# Substitutions in a nanobody against a DUF977 family protein

The starting design was a nanobody that lay against a DUF977 family protein from Enterobacteriaceae, using its CDR loops and one face of its framework. Nothing was tested at the bench, so all structures and effects on binding are computational predictions.

Target sequence: MEQSLKKRILKYIRIMQPVKLSTLLSDLNIDRESYYAATLFLRQERKIIQAGRFGIFAGDEAYMEWRAKHGRQINNNVP

Starting nanobody: QVQLQESGGGLVQAGGSLRLSCAASGSISSADEVGWYRQAPGKQREFVAISDDEGLTYAGSVKGRFTISRDNAKNTVYLQMNSLEPEDTAVYYCNVYDAPVNYWGQGTQVTVSA

Folding the sequences together gives this model.
């Protein structure tokens, strides 16, 4: 069950990134507890990147490519 | 670099309360997520309480008993733990996530005796 949910979540993020957590939960019909329980190691291993207001990404490469295109547009919020 | 130091752990009787603190060496006001995790002997680390940009999430086993909070002026994250049970015995870890960087504390032991 965990293996199936982990794969569903990661596949969804890969397709929909950047995506807000609330949108992910609604689309997959899961709650926040289930999301955080299922993705703990994916998040620790940086296979899932949660970047706050920018949304959720499927890994460092995807996030860094997105950041490169969107630069330091938030410099007042980052030192 | 942000460094995290937990405090407030210890030995407590079942039904008791503890407040954990996690002091950060720098500003945490921009963090995308702050949270508490725990690891009992022989078990995998599990989330306890998470505060992200959209709200608070608690593990079912602690909901209603534990409260996460933070004080950005003091660069500190808290976990108020009430109605403690022996099953809450674990090393508790503070986490601050400022994407893509995870900061982890070294942990503080909480032991709940029957």
């Amino acid at each position: 069950m965990e293996q199936s949910l982990k794969k569903r979540i990661l596949k969804y993020i890969r397709i929909m990134q950047p995506v807000k957590l609330s949108t992910l939960l609604s689309d997959l019909n899961i709650d926040r507890e289930s999301y955080y329980a299922a993705t703990l190691f994916l998040r620790q291993e940086r296979k899932i990147i949660q970047a706050g207001r920018f949304g959720i990404f499927a890994g460092d490469e995807a996030y860094m490519e997105w950041r490169a295109k969107h630069g330091r547009q938030i410099n007042n919020n980052v030192p | 670099q942000v460094q995290l130091q937990e405090s407030g752990g210890g030995l407590v009787q079942a039904g008791g309360s503890l407040r954990l603190s996690c002091a950060a060496s720098g500003s945490i006001s921009s963090a995308d997520e702050v949270g508490w995790y725990r690891q009992a002997p022989g078990k995998q680390r599990e989330f306890v309480a998470i505060s992200d940009d959209e709200g608070l999430t608690y593990a079912g086993s602690v909901k209603g008993r534990f409260t996460i909070s933070r004080d950005n002026a003091k660069n500190t994250v808290y976990l108020q733990m009430n109605s403690l049970e022996p099953e809450d015995t674990a090393v508790y870890y503070c986490n601050v996530y400022d994407a893509p960087v995870n900061y982890w504390g070294q942990g503080t032991q909480v032991t709940v005796s029957a």

Residues are numbered sequentially along each chain, without an antibody numbering scheme. In the binder's acidic CDR2, D52 and D53 formed salt bridges with target R32 and K20, respectively, and E54 hydrogen-bonded to target S22. Binder F47, I50 and T57 gathered around target Y36, while framework Y37 met target L40 and R43. CDR1 and CDR3 covered the target strand from I49 to G52.

## 1. N102S

With N102S in CDR3, the nanobody was expected to be a much stronger binder. The asparagine had only grazed target R43, and the serine found no lasting partner. Elsewhere, binder D32 lost its hydrogen bond to the target G52 backbone, and binder E33 its salt bridge to target R43. These contacts do not explain the gain. The candidate became the running best.

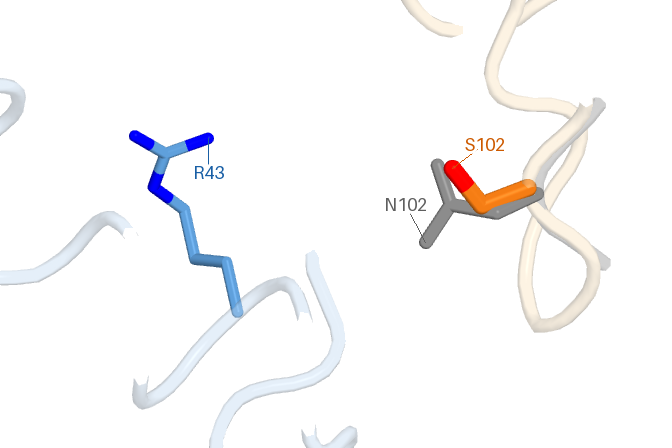
N102S beside target R43, with the old side chain in gray, the new one in orange and the target in blue. The close-ups each come from a single predicted structure, whose polar contacts are dashed; some don't hold up in repeat predictions, and the text doesn't count them.

## 2. D52F and E54N

Together, the CDR2 substitutions D52F and E54N were predicted to be severely damaging. D52 had paired with target R32 and hydrogen-bonded to Y36, while E54 had bonded to target L21 and S22. The candidate could not be placed reliably. Removing both carboxylates near a basic patch plausibly hurt, but their effects were not separated.

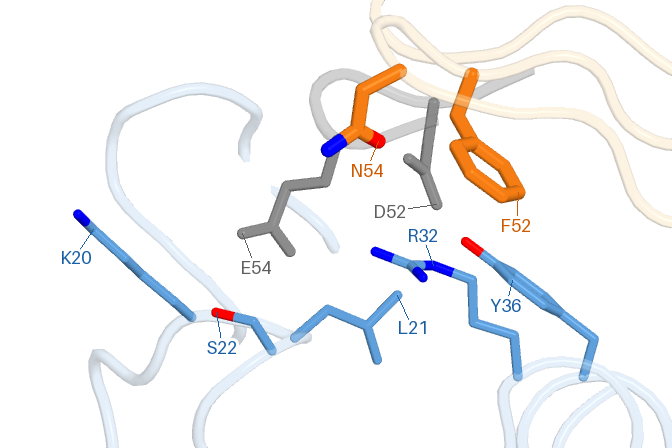
D52F and E54N with target K20, L21, S22, R32 and Y36.

## 3. D52G and Y97N

D52G in CDR2 with Y97N in CDR3 was predicted to be tolerated, leaving the running best unchanged. Glycine gave up the bonds to target R32 and Y36, and N97 exchanged contact with target Q50 for a brush with R46. New hydrogen bonds, from binder E33 to target Y36 and from the binder E54 backbone to target R32, may have compensated.

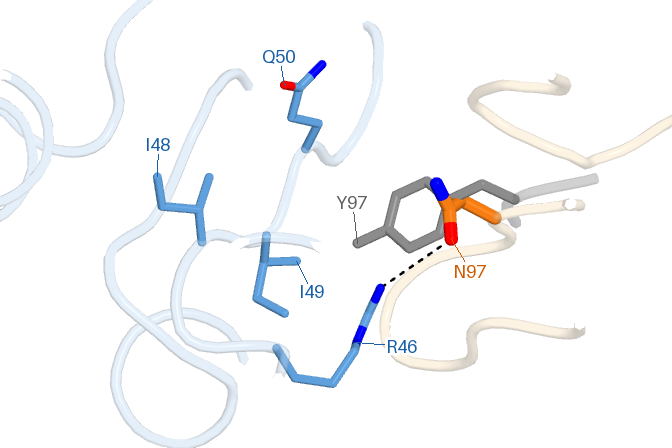
Y97N with target R46, I48, I49 and Q50.

## 4. T57D

T57D in CDR2 was expected to give a far weaker binder. Threonine had hydrogen-bonded to target R32 and rested against target E33 and Y36. No dependable arrangement emerged with aspartate, whose charge may have been repelled by target E33.

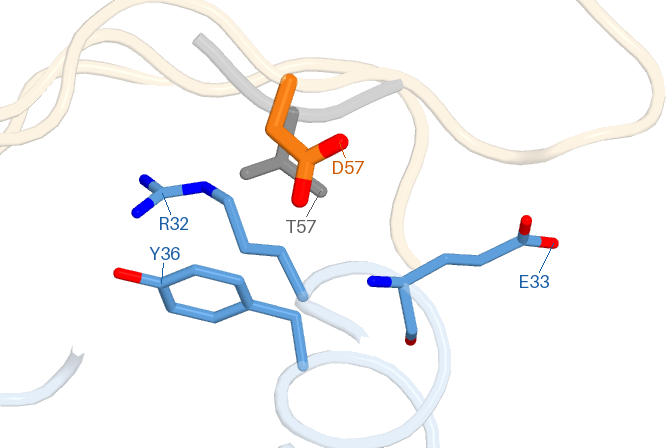
T57D laid onto the earlier design's pose, with target R32, E33 and Y36.

## 5. V101N

The CDR3 substitution V101N was predicted to be damaging. Valine had made no persistent target contact, and asparagine only skimmed target R46. Binder E33 regained its salt bridge with target R43, so the contacts leave the decline unexplained.

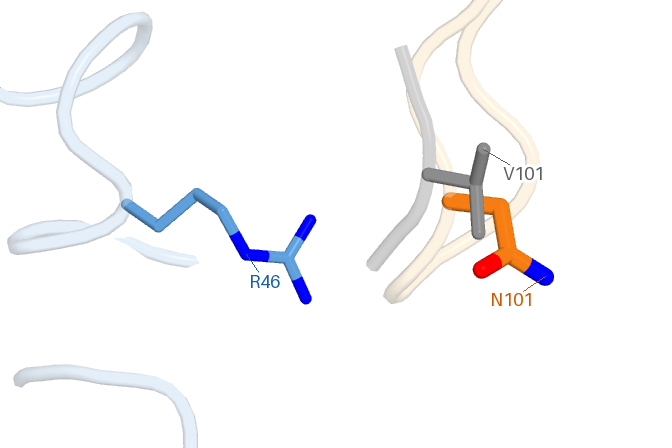
V101N beside target R46.

## 6. Y58N and P100A

A candidate carrying Y58N and P100A was expected to bind much more weakly. In CDR2, Y58 had scarcely reached target E33, whereas P100 in CDR3 had nestled against target I49, Y63 and M64. The new binding geometry was uncertain. Losing proline's rigidity and nonpolar contact is a possible cause, although Y58N may also have contributed.

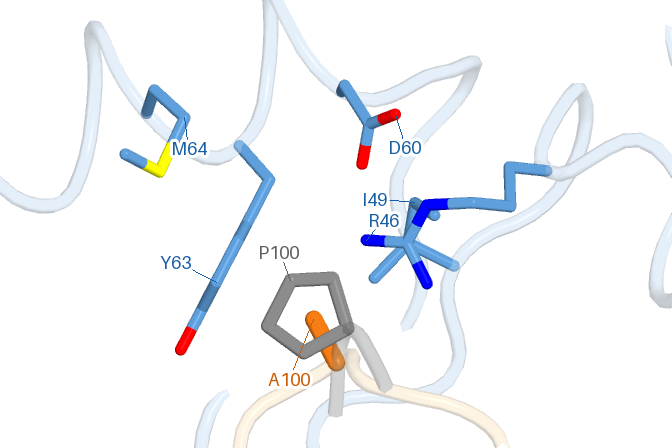
P100A with target R46, I49, D60, Y63 and M64.

## 7. E54D

E54D in CDR2 was predicted to be highly damaging. Glutamate had hydrogen-bonded to the backbone of target L21 and S22 and to the S22 side chain. Aspartate, one methylene shorter, made only glancing contact with target L21 and R32. Binder D53 also lost its salt bridge to target K20, and binder G55 its backbone bond to target R32. Since charge was preserved, reach appeared to be what mattered.

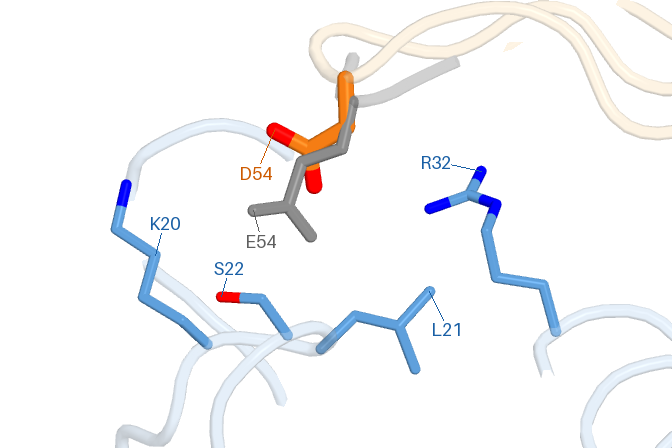
E54D with target K20, L21, S22 and R32.

## 8. I50F

Introducing I50F in CDR2 was expected to weaken binding greatly. Isoleucine had sat against target Y36, and the phenylalanine candidate had no trustworthy placement. The larger ring may not have fitted among the side chains already surrounding that tyrosine.

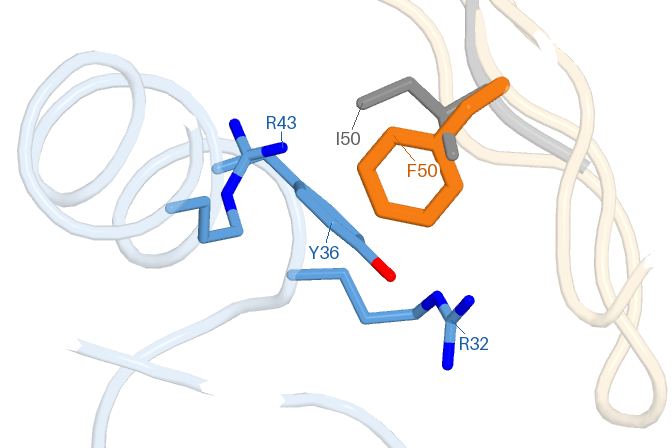
I50F laid onto the earlier design's pose, with target R32, Y36 and R43.

## 9. Y58L and A99G

Y58L in CDR2 and A99G in CDR3 were jointly predicted to be very damaging. Y58 had been at the fringe of target E33, and A99 had lain against target A51. The resulting complex could not be modelled with confidence. Glycine may have loosened CDR3, or the tyrosine may have supported CDR2.

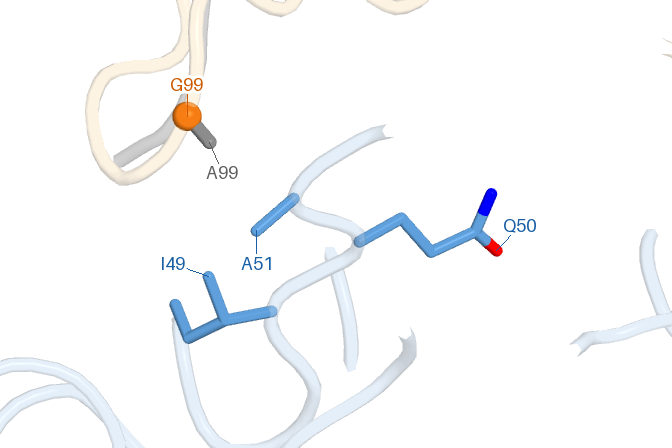
A99G with target I49, Q50 and A51.

## 10. Y97D

Y97D in CDR3 was predicted to be advantageous. Tyrosine had leaned on target Q50 and bonded to its backbone; aspartate instead formed a salt bridge with target R46. Binder A99 gained contact with target Y63, and binder S102 with target R46, suggesting that the charge pair seated the loop better. Y97D joined N102S in the running best.

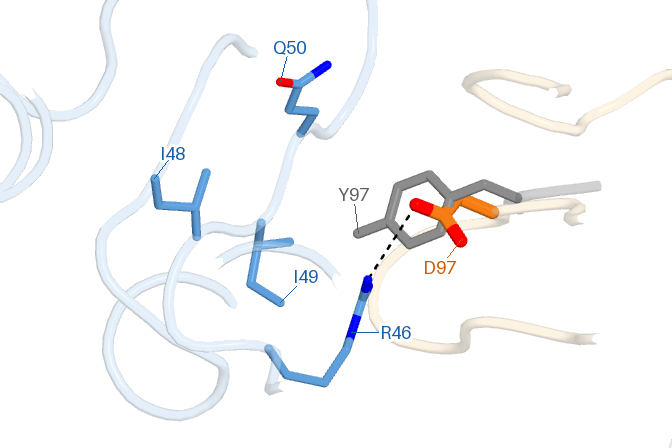
Y97D with target R46, I48, I49 and Q50.

## 11. E33N and L56I

Combining E33N in CDR1 with L56I in CDR2 was expected to produce a stronger binder. Binder E33 had hydrogen-bonded to target Q50, whereas asparagine only brushed target Y36 and Q50. Position 56 stayed marginally in touch with target R32. The contacts offer no clear reason for the gain, and neither substitution was tested alone. Both were carried forward.

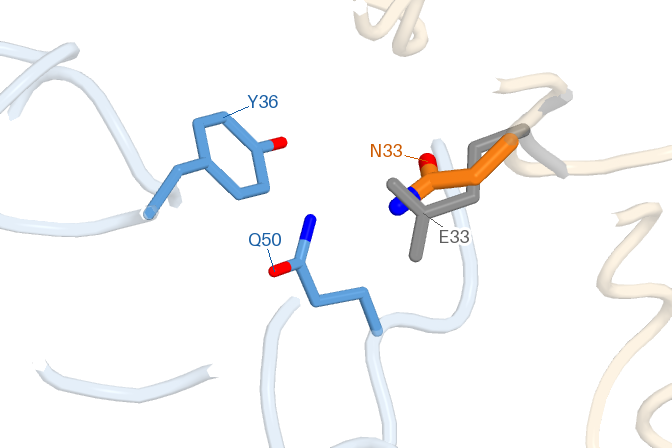
Binder E33N with target Y36 and Q50.

## 12. V101L

In CDR3, V101L was predicted to be neutral and was not retained. Leucine, like valine, made only faint contact with target R46, so its extra bulk apparently added little.

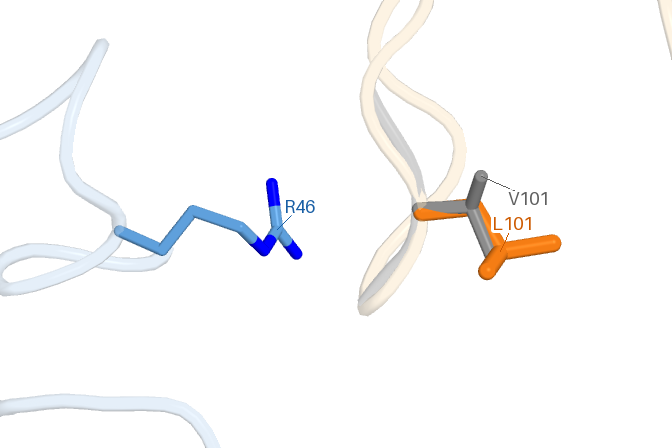
V101L beside target R46.

## 13. D52E

The D52E candidate was expected to be a weaker binder than the running best. Glutamate kept the salt bridge to target R32 and the hydrogen bond to Y36, but its CDR2 neighbours G55 and T57 lost their hydrogen bonds to that arginine. The longer side chain probably disturbed the surrounding network.

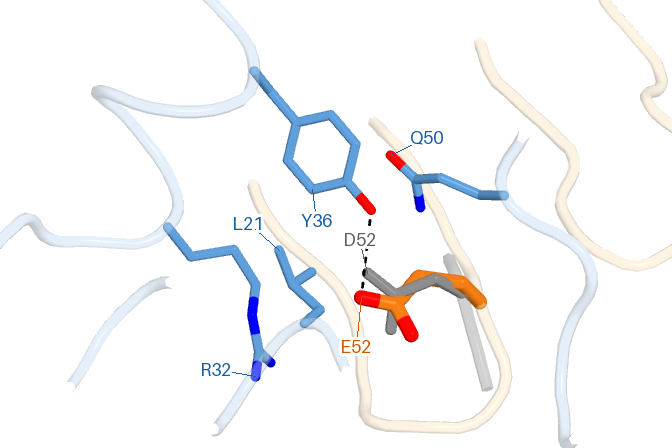
D52E with target L21, R32, Y36 and Q50.

## 14. G55D

G55D in CDR2 was predicted to be tolerated, without displacing the running best. Side-chain packing replaced glycine's backbone bond to target R32, and binder E54 gained a salt bridge to the same arginine. However, E54 lost its bond to the target L21 backbone, and binder T57 its bond to target R32. Gains and losses seemed to cancel.

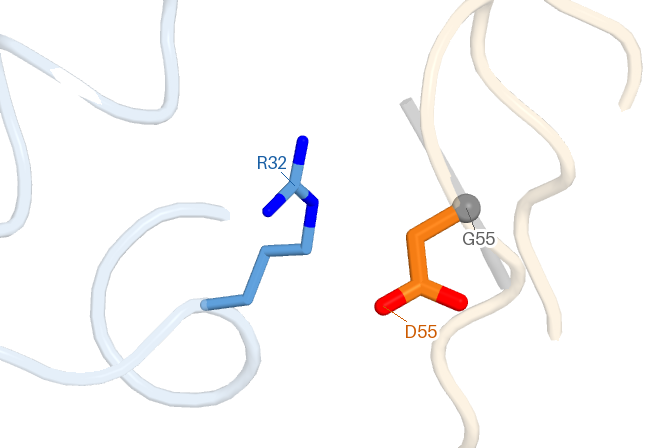
G55D beside target R32.

## 15. D97N and S102M

Pairing D97N with S102M in CDR3 was predicted to be damaging. Position 97 traded its salt bridge with target R46 for a hydrogen bond to the target Q50 backbone, and position 102 shifted from target R46 to R43. Disengagement from R46 is a likely explanation, though either substitution could be responsible.

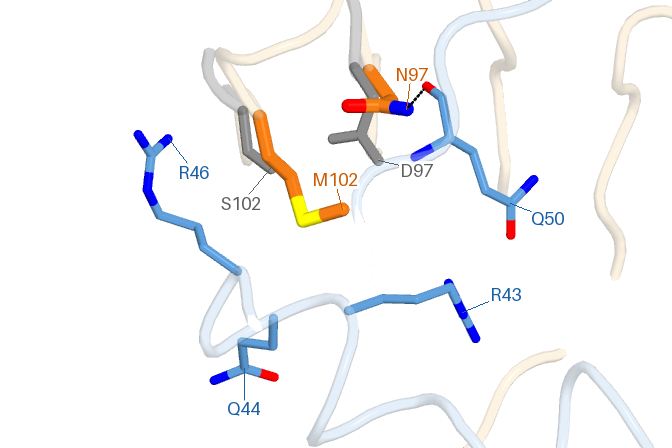
D97N and S102M with target R43, Q44, R46 and Q50.

## 16. E54H and T57S

With E54H and T57S in CDR2, a much weaker binder was expected. E54 had held target L21 and S22, and T57 had fitted against target R32, E33 and Y36. No reliable pose was obtained. Histidine may not reproduce the carboxylate's hydrogen bonds, and serine lacks threonine's methyl group for packing.

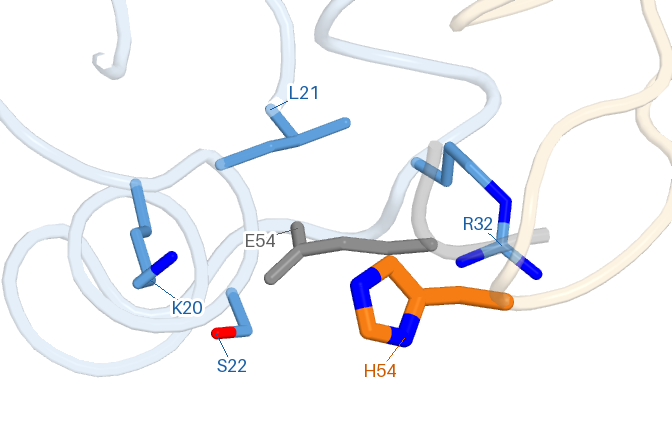
E54H with target K20, L21, S22 and R32.

## 17. E54K and Y58M

The CDR2 pair E54K and Y58M was predicted to be strongly damaging. Lysine abandoned the bonds to target L21 and S22 and lay against target R32, while position 58 remained peripheral to target E33. Framework R45 gained contact with target L40, but binder D53 and G55 lost their bonds to target K20 and R32. The same losses accompanied E54D, which suggests a role for position 54 without excluding Y58M.

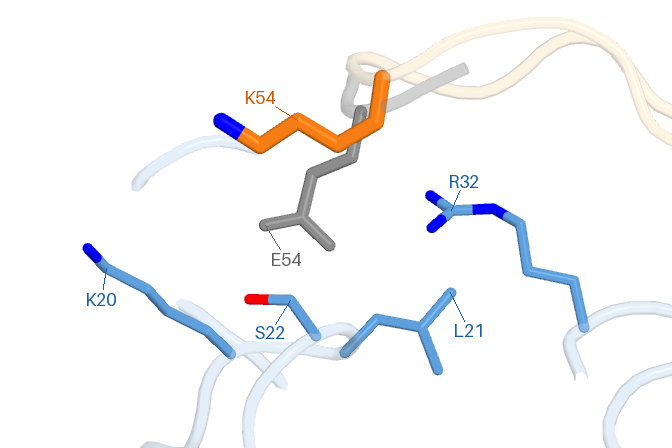
E54K with target K20, L21, S22 and R32.

## Final design and interface preferences

The best design overall was candidate 11, carrying E33N, L56I, Y97D and N102S. It was expected to be a much stronger binder than the starting nanobody, and its interface was modelled with confidence.

Final nanobody: QVQLQESGGGLVQAGGSLRLSCAASGSISSADNVGWYRQAPGKQREFVAISDDEGITYAGSVKGRFTISRDNAKNTVYLQMNSLEPEDTAVYYCNVDDAPVSYWGQGTQVTVSA

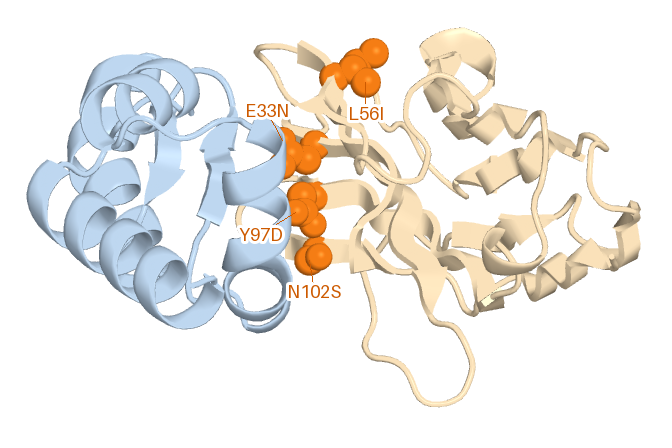
The final complex, with the target in pale blue, the binder in pale orange and side chains that differ from the start as orange spheres.

The predictions favored an acidic, closely fitted CDR2. They preferred glutamate at binder position 54, long enough to reach target L21 and S22, beside binder D53, which paired with target K20. Around target R32 and Y36, they supported isoleucine at binder position 50, aspartate at 52 and threonine at 57, although D52G was tolerated alongside Y97N.

In CDR3, they favored aspartate at 97 facing target R46 and a small serine at 102. Binder A99 and P100 supplied nonpolar contact with target A51, Y63 and M64. The framework aromatics Y37 and F47 also lined the interface but were never varied.

The predictions argued against shortening or otherwise replacing binder E54, lengthening D52 to glutamate, and placing phenylalanine at 50, aspartate at 57 or asparagine at 101. Replacing Y58 was also disfavored, though always in combination with another substitution. Negative charge appeared to suit this basic surface only where its position and reach matched a partner.